The target is an LRAT domain-containing protein from a percomorph fish, possibly one domain of a longer chain. The site spans several strands, their neighboring loops and a helical stretch, and the binder is a helical miniprotein of 90 residues.

Target sequence: MDLLGNWNSIFPQMTWRQIDQSVSTAEFGDLIEFAHPWSGLSLWGVYVGEGHVIHFGVGDENMTQRACRSLLQQIVPKSNGDRVLRKTRICTQRITEIKVSPGTRIRVNNNKHNLVPSPQERMINCCETFLHQEFKYDLMNFNSEHFATFVRYGNAACNQIPFKEKNGTHVDTTQTLQMIMQQRVETEI

Starting binder: NKEKKRKRQEFLVTFKYILWRYAEEIANMTEEELRELAKALVELFGLEITEEQKQALIQFVLEKLKEEAENYESGEGVPVTQEEIDDILN

This is the structural model for those sequences.
Amino acid sequence: MDLLGNWNSIFPQMTWRQIDQSVSTAEFGDLIEFAHPWSGLSLWGVYVGEGHVIHFGVGDENMTQRACRSLLQQIVPKSNGDRVLRKTRICTQRITEIKVSPGTRIRVNNNKHNLVPSPQERMINCCETFLHQEFKYDLMNFNSEHFATFVRYGNAACNQIPFKEKNGTHVDTTQTLQMIMQQRVETEI
Amino acid sequence: NKEKKRKRQEFLVTFKYILWRYAEEIANMTEEELRELAKALVELFGLEITEEQKQALIQFVLEKLKEEAENYESGEGVPVTQEEIDDILN
């Protein structure tokens, strides 16, 4: 392998085996699935070019500040009441810098939601609106999948939670995100 | 009844998420830290269970966390099923 064509220098050996070839030809607005085959769970981002994704809760902004107790503060149970919701910032990250456990597979997957993509201009405006904002991460009601699908389709959806909502779309979450988009338009006038 | 089943499913999904998303942090925890994580995770969900069932579930979670830490470098997942949880809680 020469220095410029060395797969191992561009993609570390473990990450190379985990990244599907579809990612190398990803286009702006493609959904990037970080899939865990044993659990059936996935985390989701949106490809924004140059090997980067915009995401909500897929990677960590600052890995050195993680502690045992902080893991639980990112859990947002849907139930009843007193649990603390932890804010998570929407950010862009290079896919190869997002730390995932071994066995995670990374691929383009636009085919899981049966929704029609928004025009690219709407996706760009959505990314610009949400970038760097913080929201309460809610594994059941507003997670990485809801955000990524809202960017691409204009509808927040999540198909991986075993207790069933209709069609995977989450109307309340979609309406909340739409209202935030409307605030951006008002501010720019 | 249905609410109890839903809370157990929510617990399972959350536990699988933690095992996967934070596998590296788990691999670097001491056994004492893993015991605290297991206790806190079970208590977070407020499951309507006896103290004996709670302690059994905490031990089950701890054993899965230890297995995840031991298997981290291999990349093999640690399976957790709804049946396993229901067997503890029924």

All structures and outcomes here are computed, and every statement about binding rests on a predicted score for the interface, not a measurement. Substituted residues always belong to the binder, and the partners they touch to the target.

The first design changes Lys7 to Tyr and Gly77 to Tyr. Lys7 has no steady partner, and Gly77, in a loop, grazes target Trp38. The result is level with the start by the score, so the start stays. Tyr77 lies against His36, Trp38 and Ser39, but the pose shifts and binder Arg6 leaves target Phe163, so gains and losses may cancel.

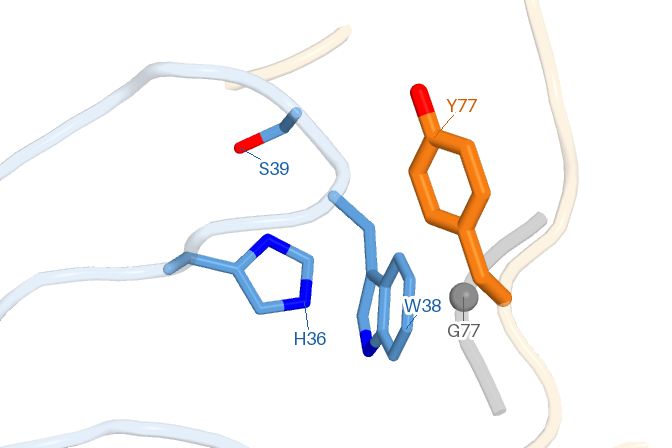
Gly77 to Tyr beside target His36, Trp38 and Ser39, with the old side chain gray, the new one orange and target residues blue. Each close-up shows one of several predicted models, with close polar atoms joined by dashes; the text follows the consensus of the predictions, so the two can differ.

Next come Thr14 to Asn and Glu25 to Asp, both in the first helix. Thr14 brushes Ile75, Leu139 and Met140, and Glu25 brushes Met63 and Arg66. The pair is predicted to destabilize the complex, and no reliable pose emerges. Asn and Asp are both poor helix formers, which may contribute.

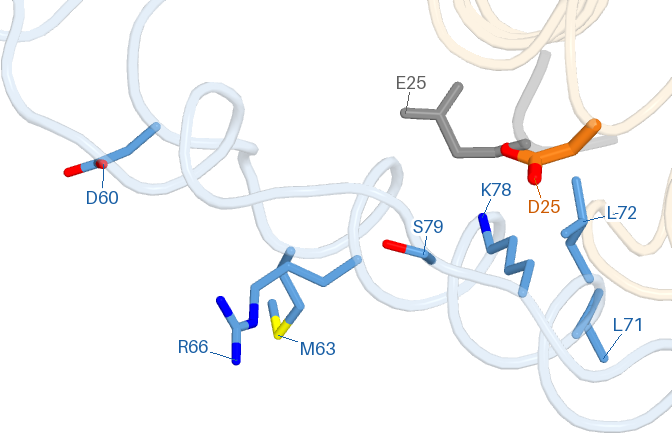
Glu25 to Asp, with target Asp60, Met63, Arg66 and Leu71.

Lys7 to Glu is paired with Val13 to Pro. Lys7 is free of the target, whereas Val13 rests on Leu139, Met140 and Ile161. By the score this design is far inferior, and its placement is uncertain. Proline lacks the amide hydrogen a helix needs and probably distorts the main binding helix.

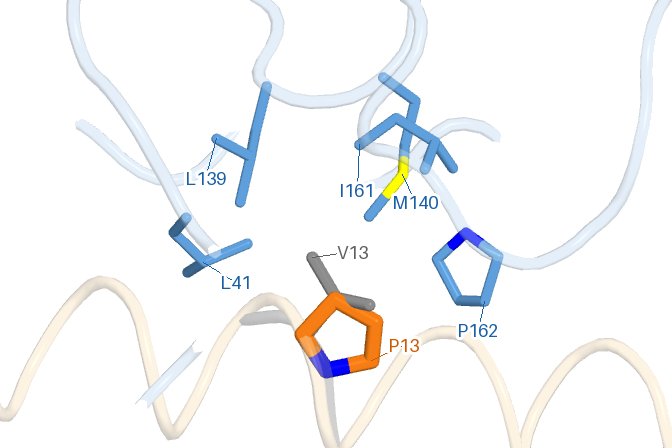
Val13 to Pro, laid onto the earlier pose, near target Leu139, Met140 and Ile161.

Another design combines Trp20 to Asn, Arg21 to Tyr and Gly75 to Phe. Trp20 covers Phe34, His36 and Leu41 through Leu43, and hydrogen-bonds to Ser101 and Thr104. Arg21 forms a salt bridge with Asp60, while Gly75 skims Trp38. The prediction is a strongly destabilized complex, with no dependable pose. A small polar Asn plausibly leaves the greasy strand surface uncovered, though the other substitutions may share the blame.

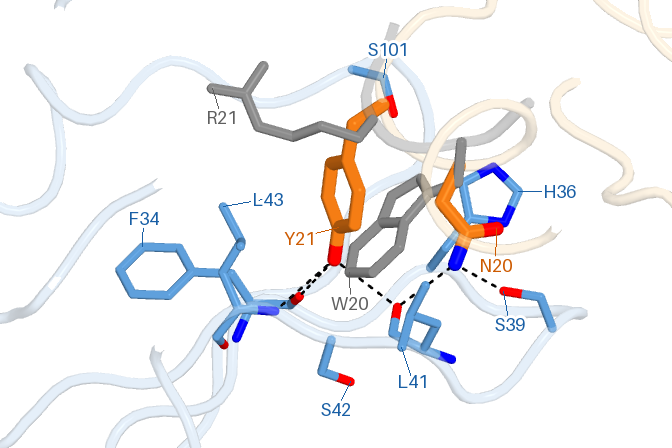
Trp20 to Asn and Arg21 to Tyr, with target Phe34, His36, Leu41 and Leu43.

Val13 to Phe comes with Leu44 to Glu. Val13 sits on the patch around Met140, and Leu44, in the second helix, leans on Pro77. This design is superior by the score and becomes the best design so far. Phe13 keeps the valine's partners and adds Leu41 and Gln160, while Glu44 hardly reaches Pro77. Fuller coverage of the hydrophobic patch is the likely reason, although the ring is not tested alone.

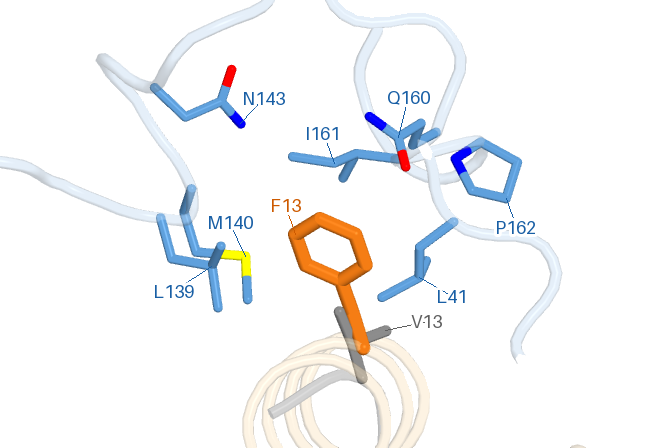
Val13 to Phe among target Leu41, Leu139, Met140, Gln160 and Ile161.

On that background, Phe13 to Val and Glu44 to Leu accompany Trp20 to Phe. Phe13 fills its patch, Glu44 grazes Pro77, and Trp20 lies across the strands. Together they are predicted to destabilize the complex. Phe20 keeps the strand packing but loses the hydrogen bond to Thr104, and Leu44 meets Val76. Val13 holds only Met140 and Ile161, which may be the greater cost.

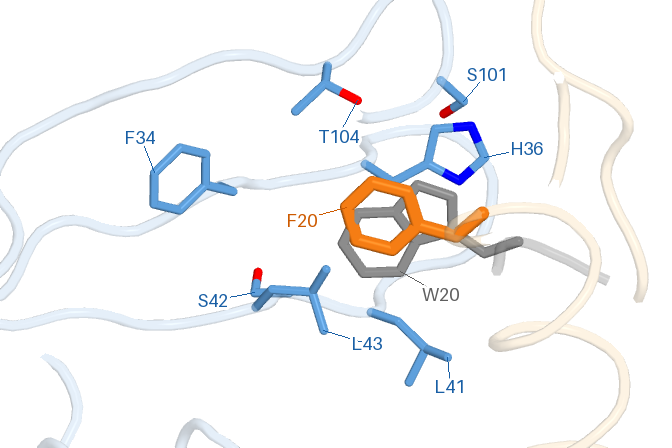
Trp20 to Phe, with target Phe34, His36, Leu41, Leu43 and Thr104.

Phe13 to Val is also tried with Arg21 to Gln and Asn28 to Gln. Phe13 reaches from Leu41 to Ile161, Arg21 binds Asp60 and the backbone of Gly57 and Val58, and Asn28 has no regular partner. The design comes out inferior by the score. The pose moves, Val13 again covers less, and Gln21 merely brushes Leu43, so two anchors seem to weaken at once.

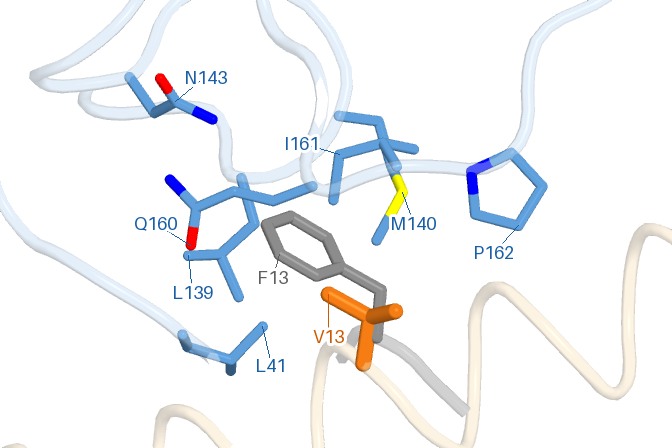
Phe13 to Val, with target Leu41, Leu139, Met140 and Ile161.

Arg21 to Leu is combined with Pro79 to Ser. Besides its polar bonds, Arg21 rests on Leu43, and Pro79 lightly touches Trp38. Predicted stability falls. Leu21 makes only glancing contacts and Ser79 no steady ones. Binder Tyr17 gains contacts along Leu41 to Leu43, but here that apparently fails to repay the losses.

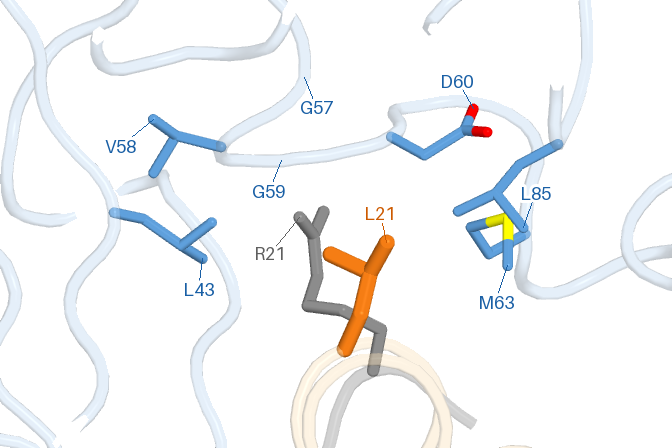
Arg21 to Leu, with target Leu43, Gly57, Asp60 and Leu85.

The next design carries Arg6 to Pro, Glu10 to Asp and Glu25 to Asp. Arg6 and Glu10 both lie against Phe163, Glu10 also meets Met140, and Glu25 skims Asn62, Met63 and Gln65. It is inferior by the score. Neither Pro6 nor Asp10 holds Phe163, and Asp25 stays peripheral. Shorter reach and poorer helix formation could both matter.

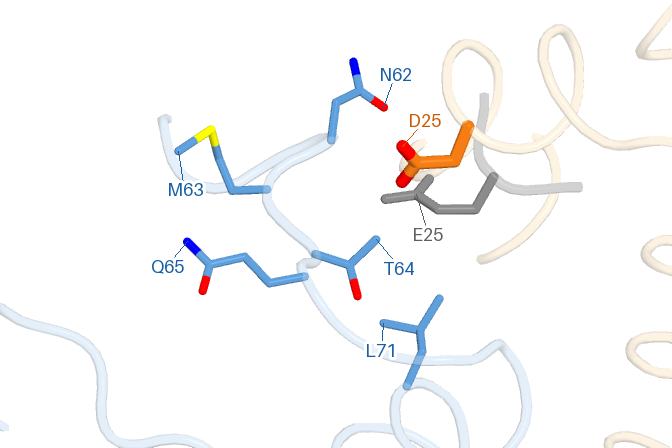
Glu25 to Asp near target Asn62, Met63, Thr64 and Gln65.

Glu3 to Lys, Trp20 to Met and Arg21 to Leu are then made together. Glu3 is away from the target, Trp20 spans the strands, and Arg21 holds Asp60. The combination is predicted to stabilize the complex greatly and is now the best design so far. Met20 retains His36 and Leu41 through Leu43, Leu21 settles on Leu43, and Lys3 has no steady partner. In the shifted pose, binder Glu10 pairs with target Arg83 and binder Phe13 reaches Pro162. Since Leu21 was part of a losing design beside Trp20, the flexible Met may be what lets the helix reseat, but no substitution is isolated.

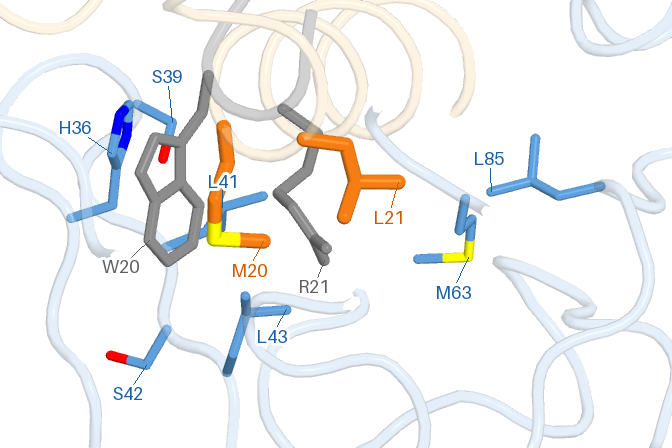
Trp20 to Met and Arg21 to Leu, with target His36, Leu41, Ser42 and Leu43.

From there, Phe11 to Leu joins Thr14 to Ile. Phe11 has no lasting target contact, and Thr14 grazes Pro77, Arg83 and Leu139. The score rates this design inferior. Ile14 gains Met140, but binder Glu10 loses its salt bridge to Arg83. That loss may matter, or Phe11 may support the binder's own fold.

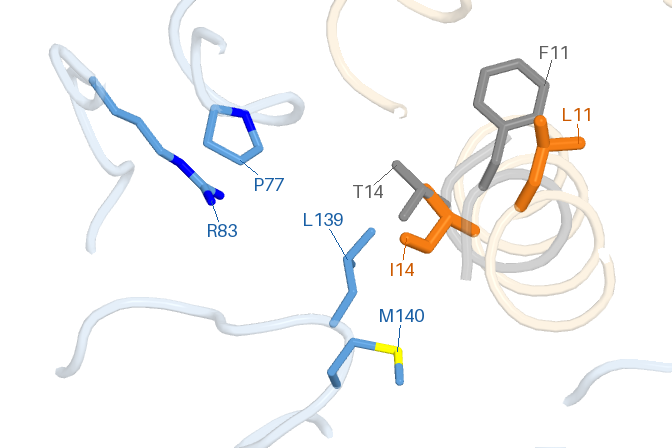
Thr14 to Ile and Phe11 to Leu, with target Pro77, Arg83, Leu139 and Met140.

Gln9 to Thr and Phe13 to Asn alter neighboring helical turns. Gln9 rests on Pro162, and Phe13 on Leu41, Met140 and Gln160 through Pro162. A large destabilization is predicted, and the binder cannot be placed with confidence. Asn is probably too small and polar for this hydrophobic patch.

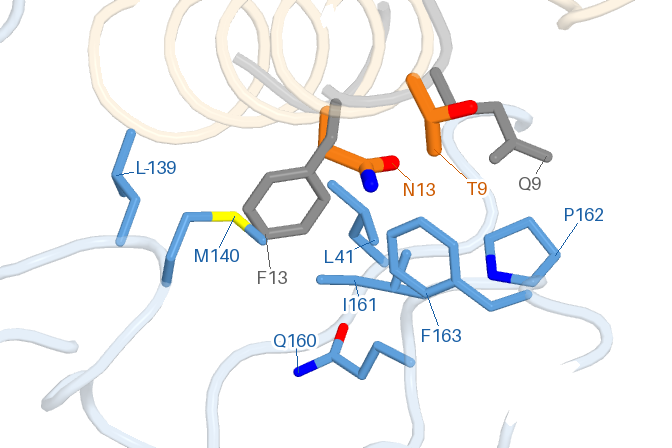
Phe13 to Asn and Gln9 to Thr, with target Leu41, Met140, Ile161 and Pro162.

Thr14 to Ile returns with Leu34 to Lys, Phe45 to Met and Ile58 to Thr. Thr14 and Phe45 both brush Pro77 and Arg83, and the other two lack steady partners. This set is superior by the score and takes over as the best design so far. Ile14 packs against Arg83, Leu139 and Met140, Met45 only grazes Arg83, and binder Ala23 and Glu68 engage target Trp38. The added nonpolar packing may help, but Ile14 also appeared in the inferior design with Leu11, so its context seems to matter.

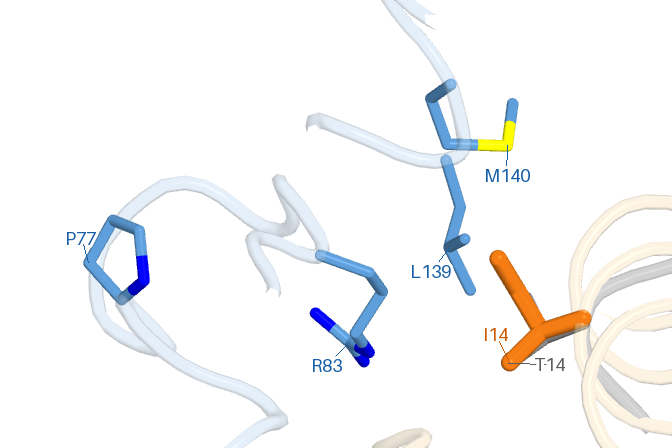
Thr14 to Ile beside target Arg83, Leu139 and Met140.

Glu33 to Tyr is tested with Asn71 to Ser. Glu33 just reaches Cys68, and Asn71, in the third helix, lies on Trp38. The complex is predicted to be destabilized. Tyr33 packs on Cys68, but Ser71 leaves Trp38 and binder Glu68 loses its hydrogen bond to it, suggesting that the hold on this ring is worth more.

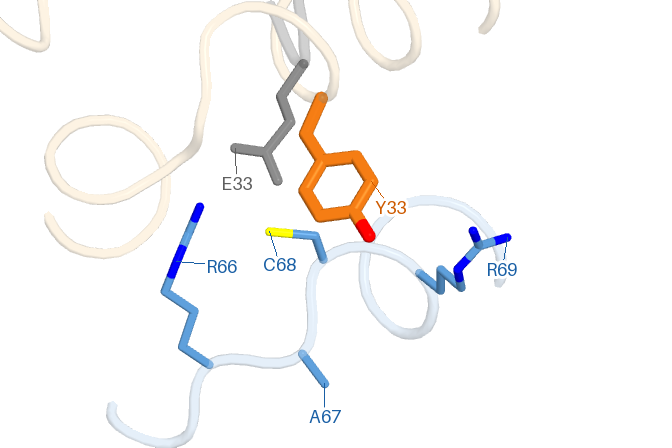
Glu33 to Tyr, with target Arg66, Ala67, Cys68 and Arg69.

Phe13 to Leu, Tyr22 to Asn and Glu76 to Val follow. Phe13 occupies its usual patch, Tyr22 lies on Thr64 and Leu71, and Glu76 skims Trp38. The outcome is far inferior by the score. Leu13 keeps only Met140 and Ile161, Asn22 moves to Cys68, and Val76 still skims Trp38. Binder Tyr17 also loses Leu43 and Tyr137, so removing two rings appears to unsettle the helix.

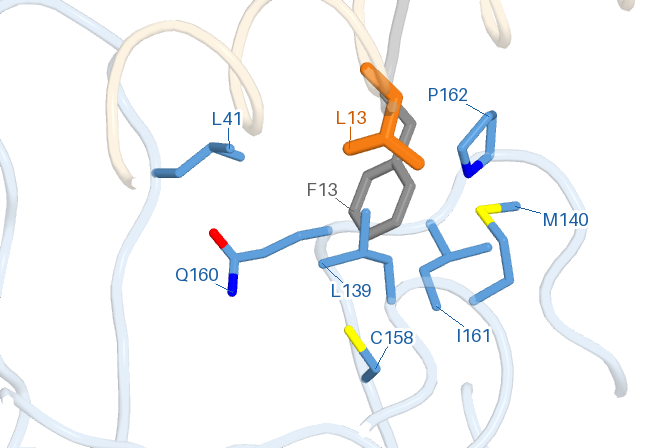
Phe13 to Leu, with target Leu41, Met140, Gln160 and Ile161.

Phe13 to Val, Met20 to Trp and Met45 to Phe restore three starting residues. Phe13 bridges Leu41 and Ile161, Met20 covers His36 and Leu41 through Leu43, and Met45 grazes Arg83. These are predicted to destabilize the complex severely. Trp20 recovers its hydrogen bonds and Phe45 packs on Arg83, yet Val13 scarcely touches the target and binder Tyr17 loses Tyr137 and Asn143. Bulk seems more useful at position 13 than at 20.

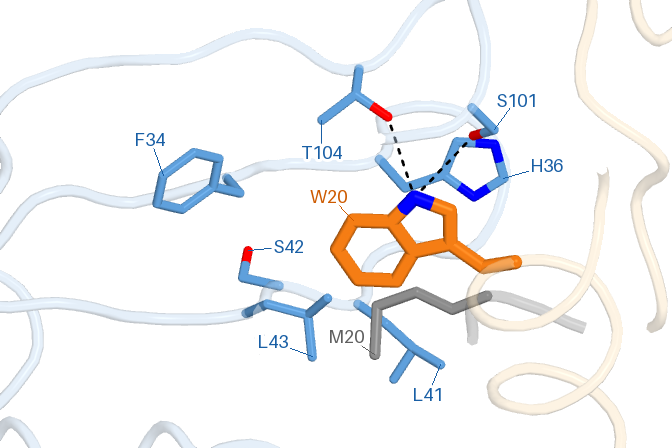
Met20 to Trp, with target Phe34, His36, Leu41, Ser101 and Thr104.

Glu33 to Asp and Glu44 to Arg modify the second helix, where the glutamates lightly touch Cys68 and Lys78, respectively. By the score, the design is inferior. Asp33 packs on Cys68, and Arg44 hydrogen-bonds to the backbone of Val76 and Pro77. However, binder Asn71 and Tyr72 lose Trp38, which may outweigh those gains.

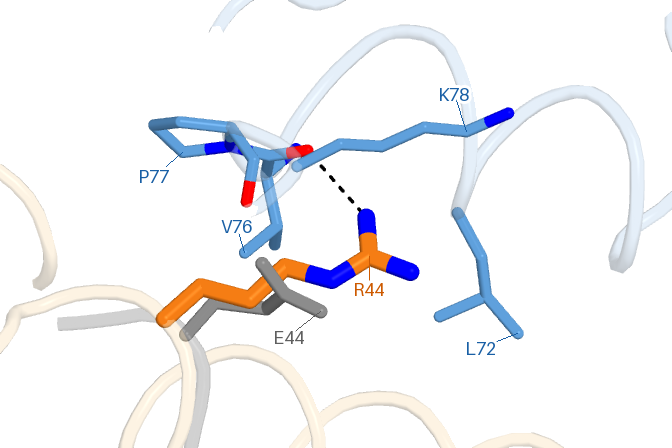
Glu44 to Arg beside target Val76, Pro77 and Lys78.

The overall best design therefore carries Lys3, Phe13, Ile14, Met20, Leu21, Lys34, Glu44, Met45 and Thr58. It is far superior to the start by the score, and its interface is confidently predicted.

Final binder: NKKKKRKRQEFLFIFKYILMLYAEEIANMTEEEKRELAKALVEEMGLEITEEQKQALTQFVLEKLKEEAENYESGEGVPVTQEEIDDILN

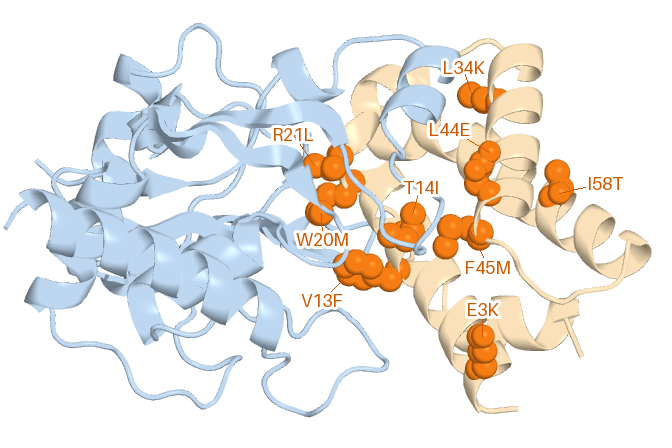
The final complex, with the target pale blue, the binder pale orange and side chains that differ from the start as orange spheres.

The predictions favor an intact first helix presenting a largely hydrophobic face. They favor Phe at binder position 13, against target Leu41, Met140 and Ile161, and in this context Ile at 14, with flexible Met at 20 and Leu at 21 over target Leu43. Binder Tyr17, never varied, hydrogen-bonds to target Tyr137, and binder Tyr22 covers target Thr64 and Leu71. Long side chains at binder positions 6, 9 and 10 reach target Phe163, while binder Ala23, Glu68, Asn71, Tyr72 and Pro79 surround target Trp38.

The predictions disfavor proline in the first helix, smaller residues at 13, Asn at 14, 20 or 22, and peripheral contacts gained at the expense of target Trp38. Because every design changes several residues, these preferences are inferred from combinations.